Substitutions in a nanobody designed against the putative mRNA interferase YoeB

The target was the putative mRNA interferase YoeB from Ignavibacteria, or possibly one domain of it: MWSNESLRQIKNIKKNQPDEQKYLQKIAALIEDIQKSPFKGLGKPEPLKHKYEGCWSRRINIQDRLIYKVEKKEIQIISILGHYN

The starting binder was this nanobody, numbered sequentially along its chain: QVQLQESGGGLVQAGDSLRLSCAASGRTSSLFLMGWFRQAPGKEREFVAGIYVVLGITHYADFVKGRFTISRDNVKNTVYLQMNSLKPEDTAVYYCAADSRIRRNLRNERYLYWGQGTQVTVSS

Folding the sequences together gives this model.
């Protein structure tokens, strides 16, 4: 499930990311891995604090992070953090 | 639960174009993948095209060779298959499929949700 913020950020990637195809494919790979193992695996999963208490992150690249929350029966994509945000 | 309804099938002549639609209803915000498969009489169902819903990444079967295009309208939760330069070999029942799981292999028939199919018949 995608938050409204994450939907807006995906739309903006096409304008701001020089290799958007690879970037979007990395996000897809991370989401697939999150579904298999929500707290371990690709992109150095880390629990977040403060504003994102209860959320986790995975690295899309050296600058950007995929922020997600694990609910009982679903994964919520909360935000993408990095230089473009 | 997600429900899928195909439309736009019919009888056309070789060289014609046809646009199939697949309207998704129910818990559509949970969908990550949508795709099209087809099955001709006496043959196994085969992958045609697929799309990562929000991400917009598309994949096509080799036989498509640029003749078909998958696209989506997220506002209407509808996926389209634009079929150009149709051949008699494209005659089949076309099925819409969708999944709430993201997977790297869109060609796999293990989608959670399937439509009823729409007949496409291409005459010479």
């Amino acid at each position: 499930m995608w938050s409204n913020e994450s939907l807006r950020q995906i739309k903006n990637i096409k304008k701001n990311q020089p290799d958007e195809q690879k970037y979007l494919q990395k996000i897809a790979a991370l989401i697939e891995d999150i579904q298999k193992s929500p707290f371990k695996g690709l992109g150095k999963p880390e629990p977040l604090k403060h504003k994102y208490e209860g959320c986790w992150s995975r690295r899309i690249n050296i600058q950007d992070r995929l922020i997600y929350k694990v609910e009982k029966k679903e994964i919520q994509i909360i935000s993408i953090l990095g230089h473009y945000n | 639960q997600v429900q899928l309804q195909e439309s736009g099938g019919g009888l056309v002549q070789a060289g014609d174009s046809l646009r199939l639609s697949c309207a998704a209803s129910g818990r559509t915000s949970s969908l990550f993948l949508m795709g099209w498969f087809r099955q001709a009489p006496g043959k196994e169902r085969e992958f045609v095209a697929g799309i990562y819903v929000v991400l917009g990444i598309t994949h096509y079967a080799d036989f498509v060779k640029g003749r078909f295009t998958i696209s989506r309208d997220n506002v209407k939760n509808t996926v389209y298959l634009q079929m150009n330069s149709l051949k008699p070999e494209d005659t089949a029942v076309y099925y819409c499929a969708a999944d709430s799981r993201i997977r790297r292999n869109l060609r796999n028939e293990r989608y959670l949700y399937w439509g009823q199919g729409t007949q496409v018949t291409v005459s010479s």

All structures and binding effects were computed rather than measured.

Mutant 1. With Ser29Val, Ile57Thr and Ile102Phe, predicted binding deteriorated relative to the starting design, the first incumbent. Ser29 in CDR1 had only grazed target Met1, while Ile57 in CDR2 had rested against target Leu24 and Gln25. Ile102 in CDR3 had lain against target Ala28, Ile31, Glu32 and Gln35, with a backbone hydrogen bond to Gln35. The mutant could not be placed reliably on the target, and no single substitution could be blamed.

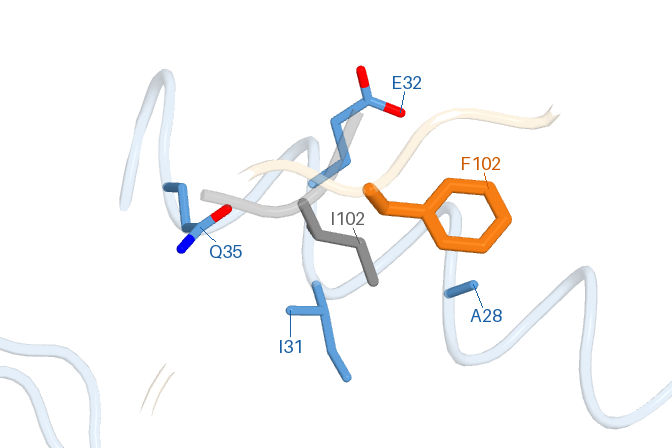
Ile102Phe beside target Ala28, Ile31, Glu32 and Gln35, with the old side chain gray, the new one orange and target residues blue. The close-ups each come from a single predicted structure, whose polar contacts are dashed; the discussion ignores those that don't recur across predictions.

Mutant 2. After Val54Trp, the binder was predicted to hold the target more loosely than the incumbent did. Val54 in CDR2 had nestled against target Trp2, Leu7 and Ile10, and with tryptophan no dependable pose emerged. That patch was hydrophobic, but probably too confined for an indole ring.

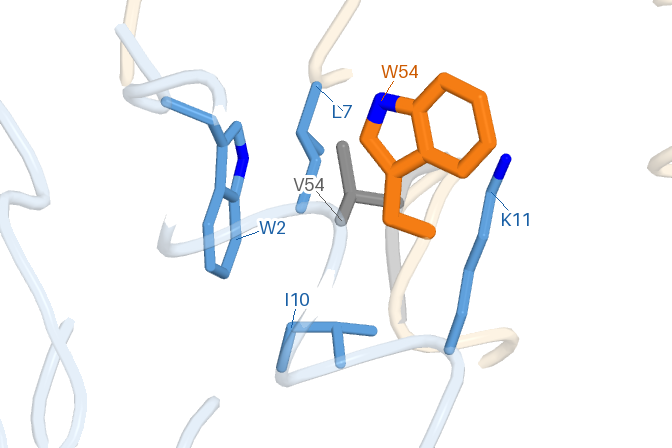
Val54Trp beside target Trp2, Leu7, Ile10 and Lys11.

Mutant 3. For predicted binding, Ser100Asn with Ile102Arg was detrimental. Ser100 in CDR3 had scarcely reached target Gln35, so the loss of the well-packed Ile102 was the likelier cause. Arginine might have paired with target Glu32, but it also brought charge toward nonpolar Ala28 and Ile31. The mutant's position remained uncertain.

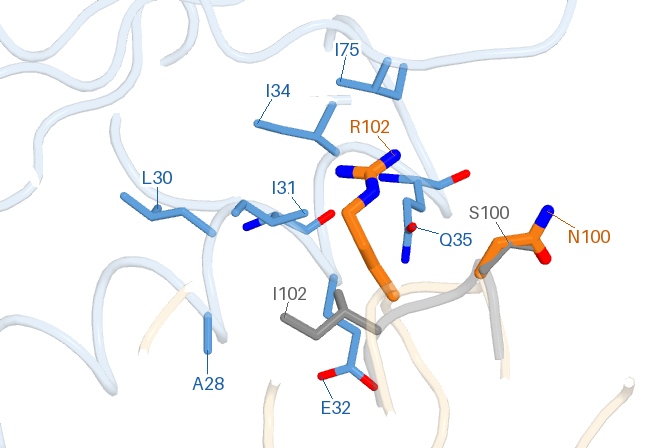
Ser100Asn and Ile102Arg, laid onto the incumbent's pose, near target Ala28, Ile31, Glu32 and Gln35.

Mutant 4. The change was Phe32Lys with Tyr52Ile, and the predicted effect was a looser hold. Phe32 in CDR1 had leaned on target Trp2 and Ile31, and Tyr52 in CDR2 on target Ala28. The mutant lacked a trustworthy pose. Burying a lysine against nonpolar groups is usually costly, although that effect was not separated from the loss of the tyrosine.

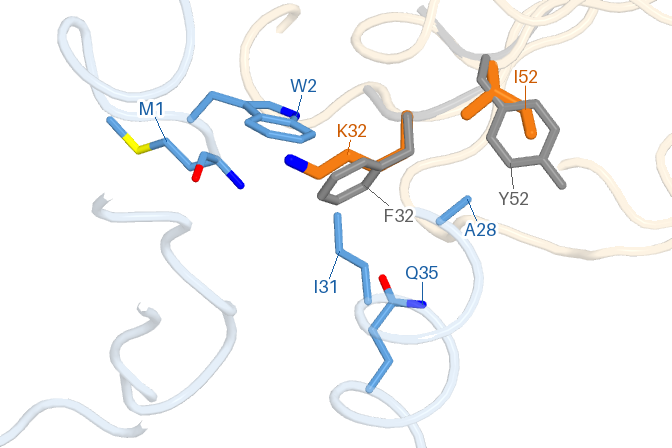
Phe32Lys and Tyr52Ile, laid onto the incumbent's pose, near target Trp2, Ala28 and Ile31.

Mutant 5. Introduced alone, Ile102Trp was a setback for predicted binding. Isoleucine had fitted against the target helix from Ala28 to Gln35, whereas tryptophan gave no credible complex. Since both residues are hydrophobic, size and shape probably mattered here, as the phenylalanine of mutant 1 had also suggested.

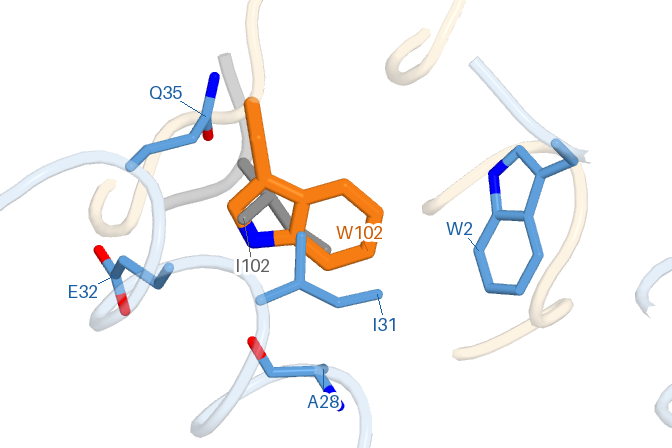
Ile102Trp beside target Trp2, Ala28, Ile31, Glu32 and Gln35.

Mutant 6. When Phe32Leu and Leu55Ile were introduced, the prediction was looser binding. Leu55 in CDR2 had contacted target Trp2, Ile27 and Ala28, so both replaced residues had bordered Trp2. The substitutions kept the site nonpolar, but one removed a flat ring and the other moved a branch nearer the backbone. Either could have spoiled the fit, and the pose was left unresolved.

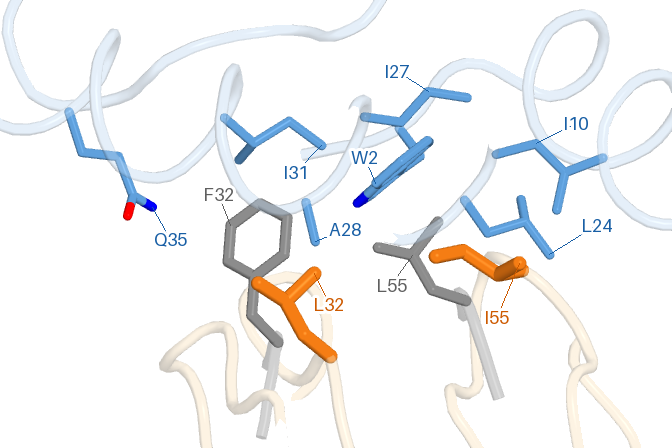
Phe32Leu and Leu55Ile near target Trp2, Ile27, Ala28 and Ile31.

Mutant 7. With Leu55Ile, Arg103Lys and Arg104Leu, predicted binding deteriorated relative to the incumbent. In CDR3, Arg103 had just brushed target Glu32, while Arg104 had formed a salt bridge and a backbone hydrogen bond with it. Leucine could not supply that charge pairing, but the packing at position 55 had been altered too. No reliable pose was available to distinguish these explanations.

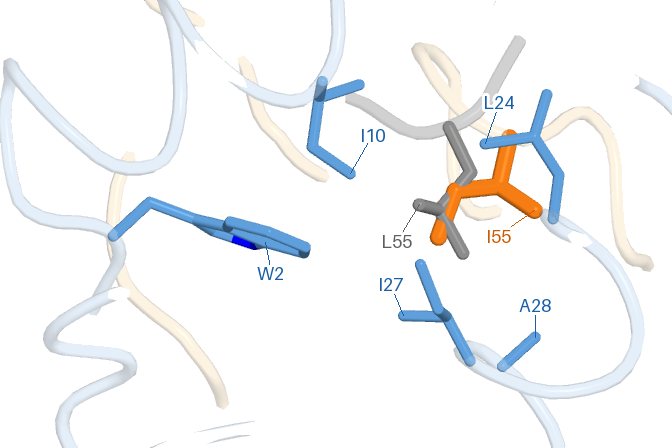
Leu55Ile beside target Trp2, Ile10, Leu24, Ile27 and Ala28.

Mutant 8. After Val54Tyr and Ile102Lys, the binder was expected to grip the target more loosely than the incumbent did, and its placement was doubtful. Tyrosine brought a large ring to the valine's site at target Trp2, Leu7 and Ile10, and lysine brought charge to the isoleucine's site at target Ala28 and Ile31. Both plausibly fitted poorly, echoing mutants 2 and 3.

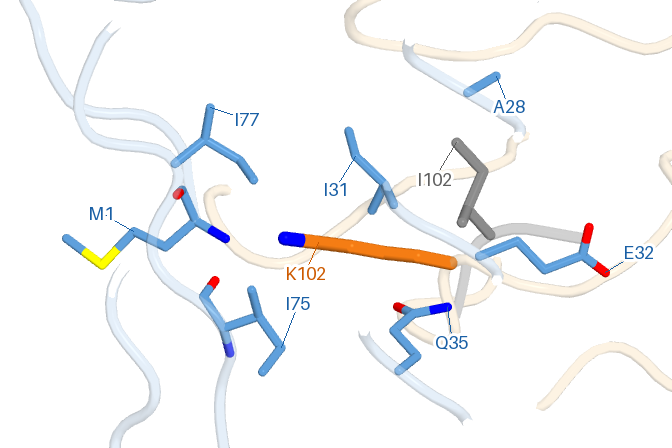
Val54Tyr and Ile102Lys were made together, and Ile102Lys is shown laid onto the incumbent's pose near target Ala28, Ile31, Glu32 and Gln35.

Mutant 9. For predicted binding, Ser100Lys was strongly beneficial. Where serine had made only glancing contact with target Gln35, Lys100 formed a backbone hydrogen bond with it. Elsewhere, binder Phe32 gained contact with target Ile77, and binder Ile102 lost its packing against target Glu32. No salt bridge to the lysine appeared, so the gain may have come from a slight reseating of the loops. This mutant became the incumbent, carrying Lys100 forward.

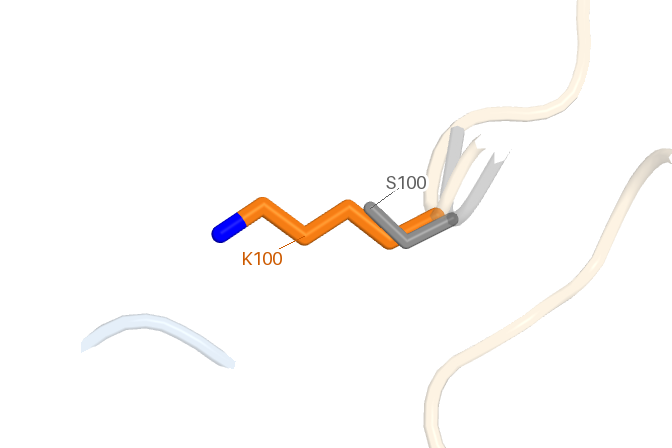
Ser100Lys, with no target residue close enough to be drawn.

Mutant 10. The change was Ser29Tyr, Val54Leu and Ile57Met, and the predicted effect was a far looser hold. Tyrosine enlarged a residue at the edge of target Met1, leucine lengthened the side chain facing target Trp2, Leu7 and Ile10, and methionine replaced a branched contact with target Leu24 and Gln25. No convincing pose survived. Crowding at position 54 was one possible cause, but it was not isolated.

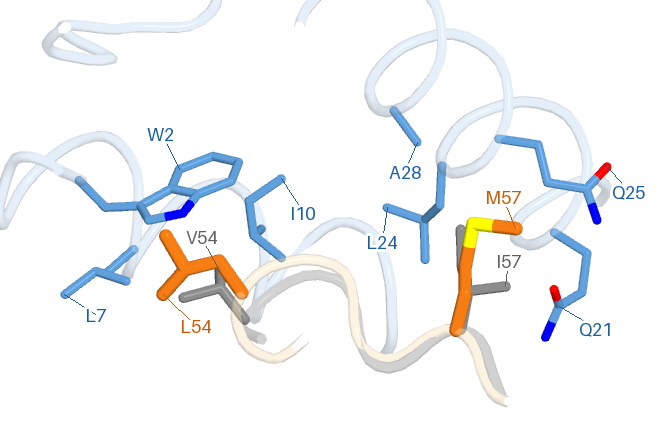
Val54Leu and Ile57Met, laid onto the incumbent's pose, near target Trp2, Leu7, Ile10, Leu24 and Gln25.

Mutant 11. Introduced together, Ser29Asp, Val54Arg and Lys100Ile were a severe setback for predicted binding. Aspartate added charge near target Met1, arginine put a long, charged chain at the hydrophobic patch around target Leu7, and isoleucine replaced the lysine that had bonded to target Gln35. The complex could not be modelled with confidence, and any of these may have contributed.

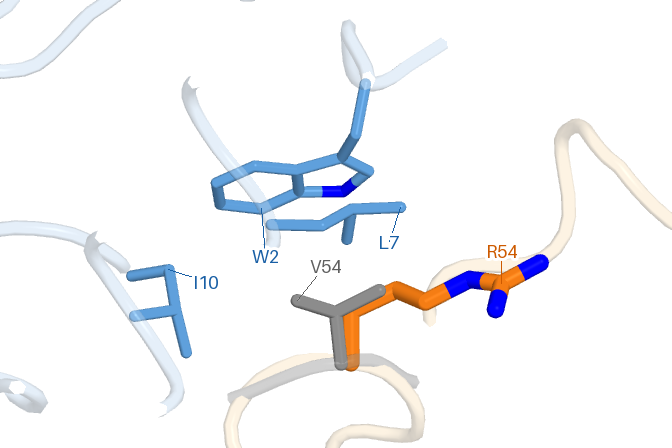
Val54Arg beside target Trp2, Leu7 and Ile10.

Mutant 12. When Phe32Tyr, Leu55Met and Arg101Lys were introduced, the prediction was much looser binding. Each looked conservative, yet the mutant had no well-defined pose. Arg101 in CDR3 had hardly met target Gln35, but Phe32 had been packed among target Met1, Trp2, Ile31 and Ile77, and Leu55 against target Trp2, Ile27 and Ala28. These nonpolar sites may have had little tolerance for an added hydroxyl or a reshaped chain.

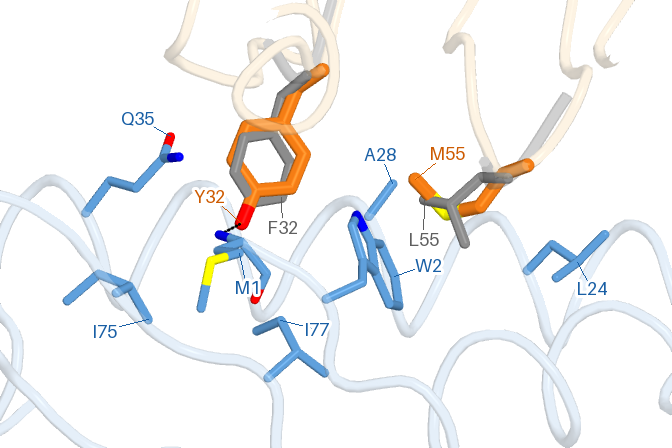
Phe32Tyr and Leu55Met near target Met1, Trp2, Ala28 and Ile77.

Mutant 13. With Val54Pro and Arg101Ile, predicted binding improved relative to the incumbent. Pro54 kept the valine's contacts with target Trp2, Leu7 and Ile10, and Ile101 remained at the fringe of target Gln35. Target Trp2 gained a backbone-to-backbone hydrogen bond with binder Ser29, along with hydrogen bonds to the backbones of binder Leu31 and Val53. Proline, compact and rigid, may have held CDR2 in a suitable shape, although it was not tested alone. Both substitutions passed into the new incumbent.

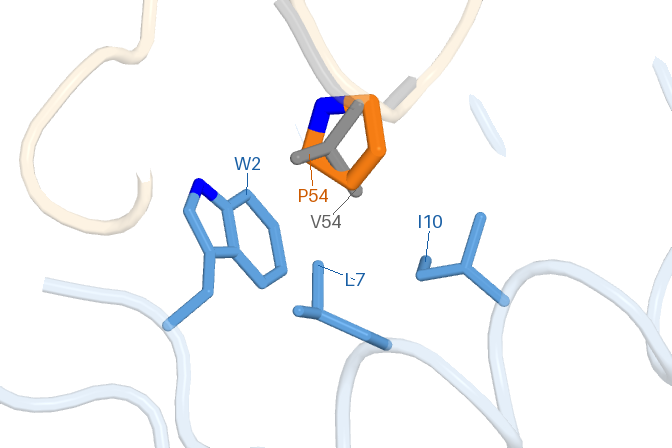
Val54Pro beside target Trp2, Leu7 and Ile10.

Mutant 14. After Tyr52His, Ile101Tyr and Asn108Pro, the binder was predicted to hold the target far more tightly than the incumbent did. His52 made less contact with target Ala28 than tyrosine had, whereas Tyr101 now lay against target Gln35. Position 108 in CDR3 had no persistent target contact before or after. Binder Arg103 settled against target Glu32, while Arg104 lost its backbone hydrogen bond to that residue. The broad ring of Tyr101 or a stiffening of CDR3 by proline could have helped, but the credit could not be divided. This mutant became the incumbent, with all three substitutions.

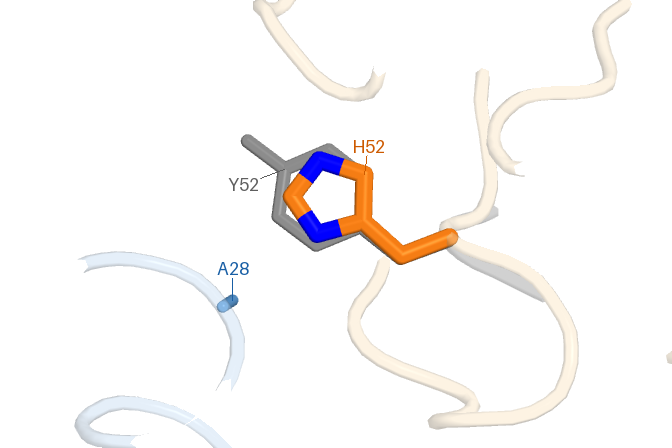
Tyr52His beside target Ala28.

Mutant 15. For predicted binding, Leu31Asn with His52Glu was strongly detrimental. Leu31 in CDR1 had bonded to target Trp2 through its backbone, and His52 had only skimmed target Ala28. The mutant found no secure placement, and those contacts did not explain why. The new side chains may have disturbed the loops, or glutamate may have been ill suited to the nonpolar surface nearby.

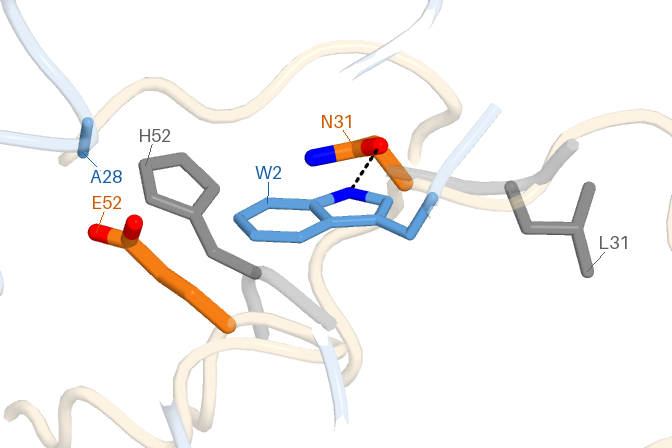
Leu31Asn and His52Glu near target Trp2 and Ala28.

Mutant 16. The change was Arg103Asn, and the predicted effect was a looser hold. Arginine had lain against target Glu32, which the shorter, neutral asparagine could only just reach. The lost packing probably accounted for the decline, perhaps together with the removal of positive charge near the glutamate.

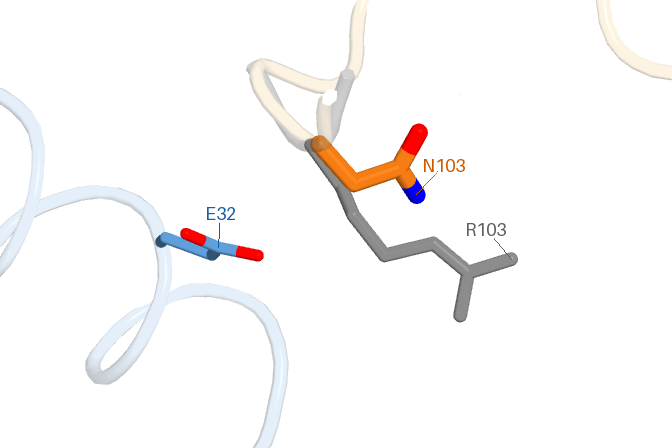
Arg103Asn beside target Glu32.

Mutant 17. Introduced into the incumbent, Phe32Met with Pro54Phe was a major setback for predicted binding. Met32 retained contact with target Trp2 but gave up Met1, Ile31 and Ile77. Phe54 still met target Trp2 and Leu7 but no longer reached Ile10. The backbone hydrogen bonds from binder Leu31 and Val53 to Trp2 also disappeared. Together, the substitutions seemed to have loosened the fit around Trp2, despite both being hydrophobic.

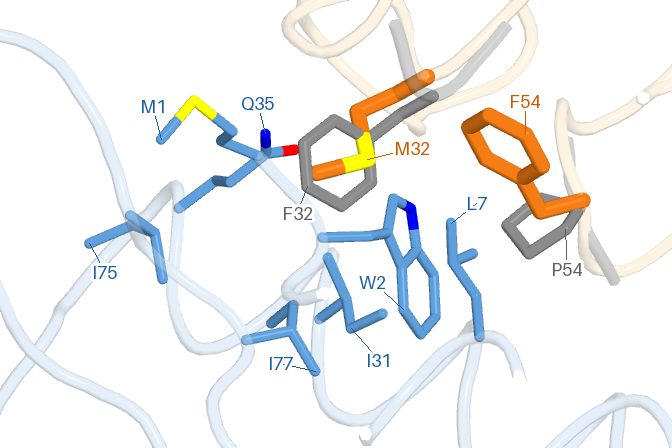
Phe32Met and Pro54Phe near target Met1, Trp2, Leu7, Ile31 and Ile77.

The best design overall was mutant 14, which differed from the start by Tyr52His, Val54Pro, Ser100Lys, Arg101Tyr and Asn108Pro. It had a confidently modelled interface and far better predicted binding than the starting nanobody. Its sequence was: QVQLQESGGGLVQAGDSLRLSCAASGRTSSLFLMGWFRQAPGKEREFVAGIHVPLGITHYADFVKGRFTISRDNVKNTVYLQMNSLKPEDTAVYYCAADKYIRRNLRPERYLYWGQGTQVTVSS

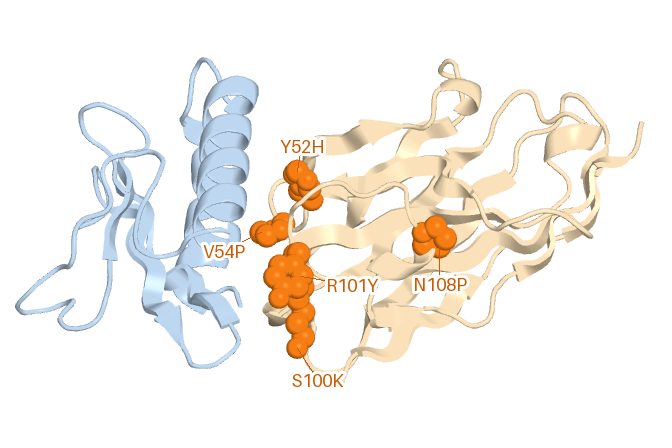
The whole final complex, with the target pale blue, the binder pale orange and the side chains that differ from the start as orange spheres.

The predictions favored a close nonpolar fit around target Trp2, supported by hydrogen bonds from the binder's backbone at positions 29, 31 and 53. Binder position 54 suited a compact residue, valine or proline, against target Trp2, Leu7 and Ile10. Phe32 covered target Met1, Trp2, Ile31 and Ile77, Leu55 met target Trp2, Ile10, Ile27 and Ala28, and Ile57 met target Leu24 and Gln25. Every mutant that altered these last three binder residues fared worse, though always with other substitutions present.

Along the target helix bearing Glu32 and Gln35, the predictions favored a branched aliphatic residue, Ile102, against Ala28, Ile31 and Glu32, with a backbone hydrogen bond to Gln35. They also favored Lys100 at Gln35 and the long, basic Arg103 at Glu32. Tyr101, His52 and Pro108 were supported only as a group, and an untested salt bridge joined binder Arg27 to target Glu74. The changes to avoid, on this computed evidence, were larger side chains at position 54, aromatic or charged ones at 102, a short neutral one at 103, and even conservative-looking exchanges at 32 and 55.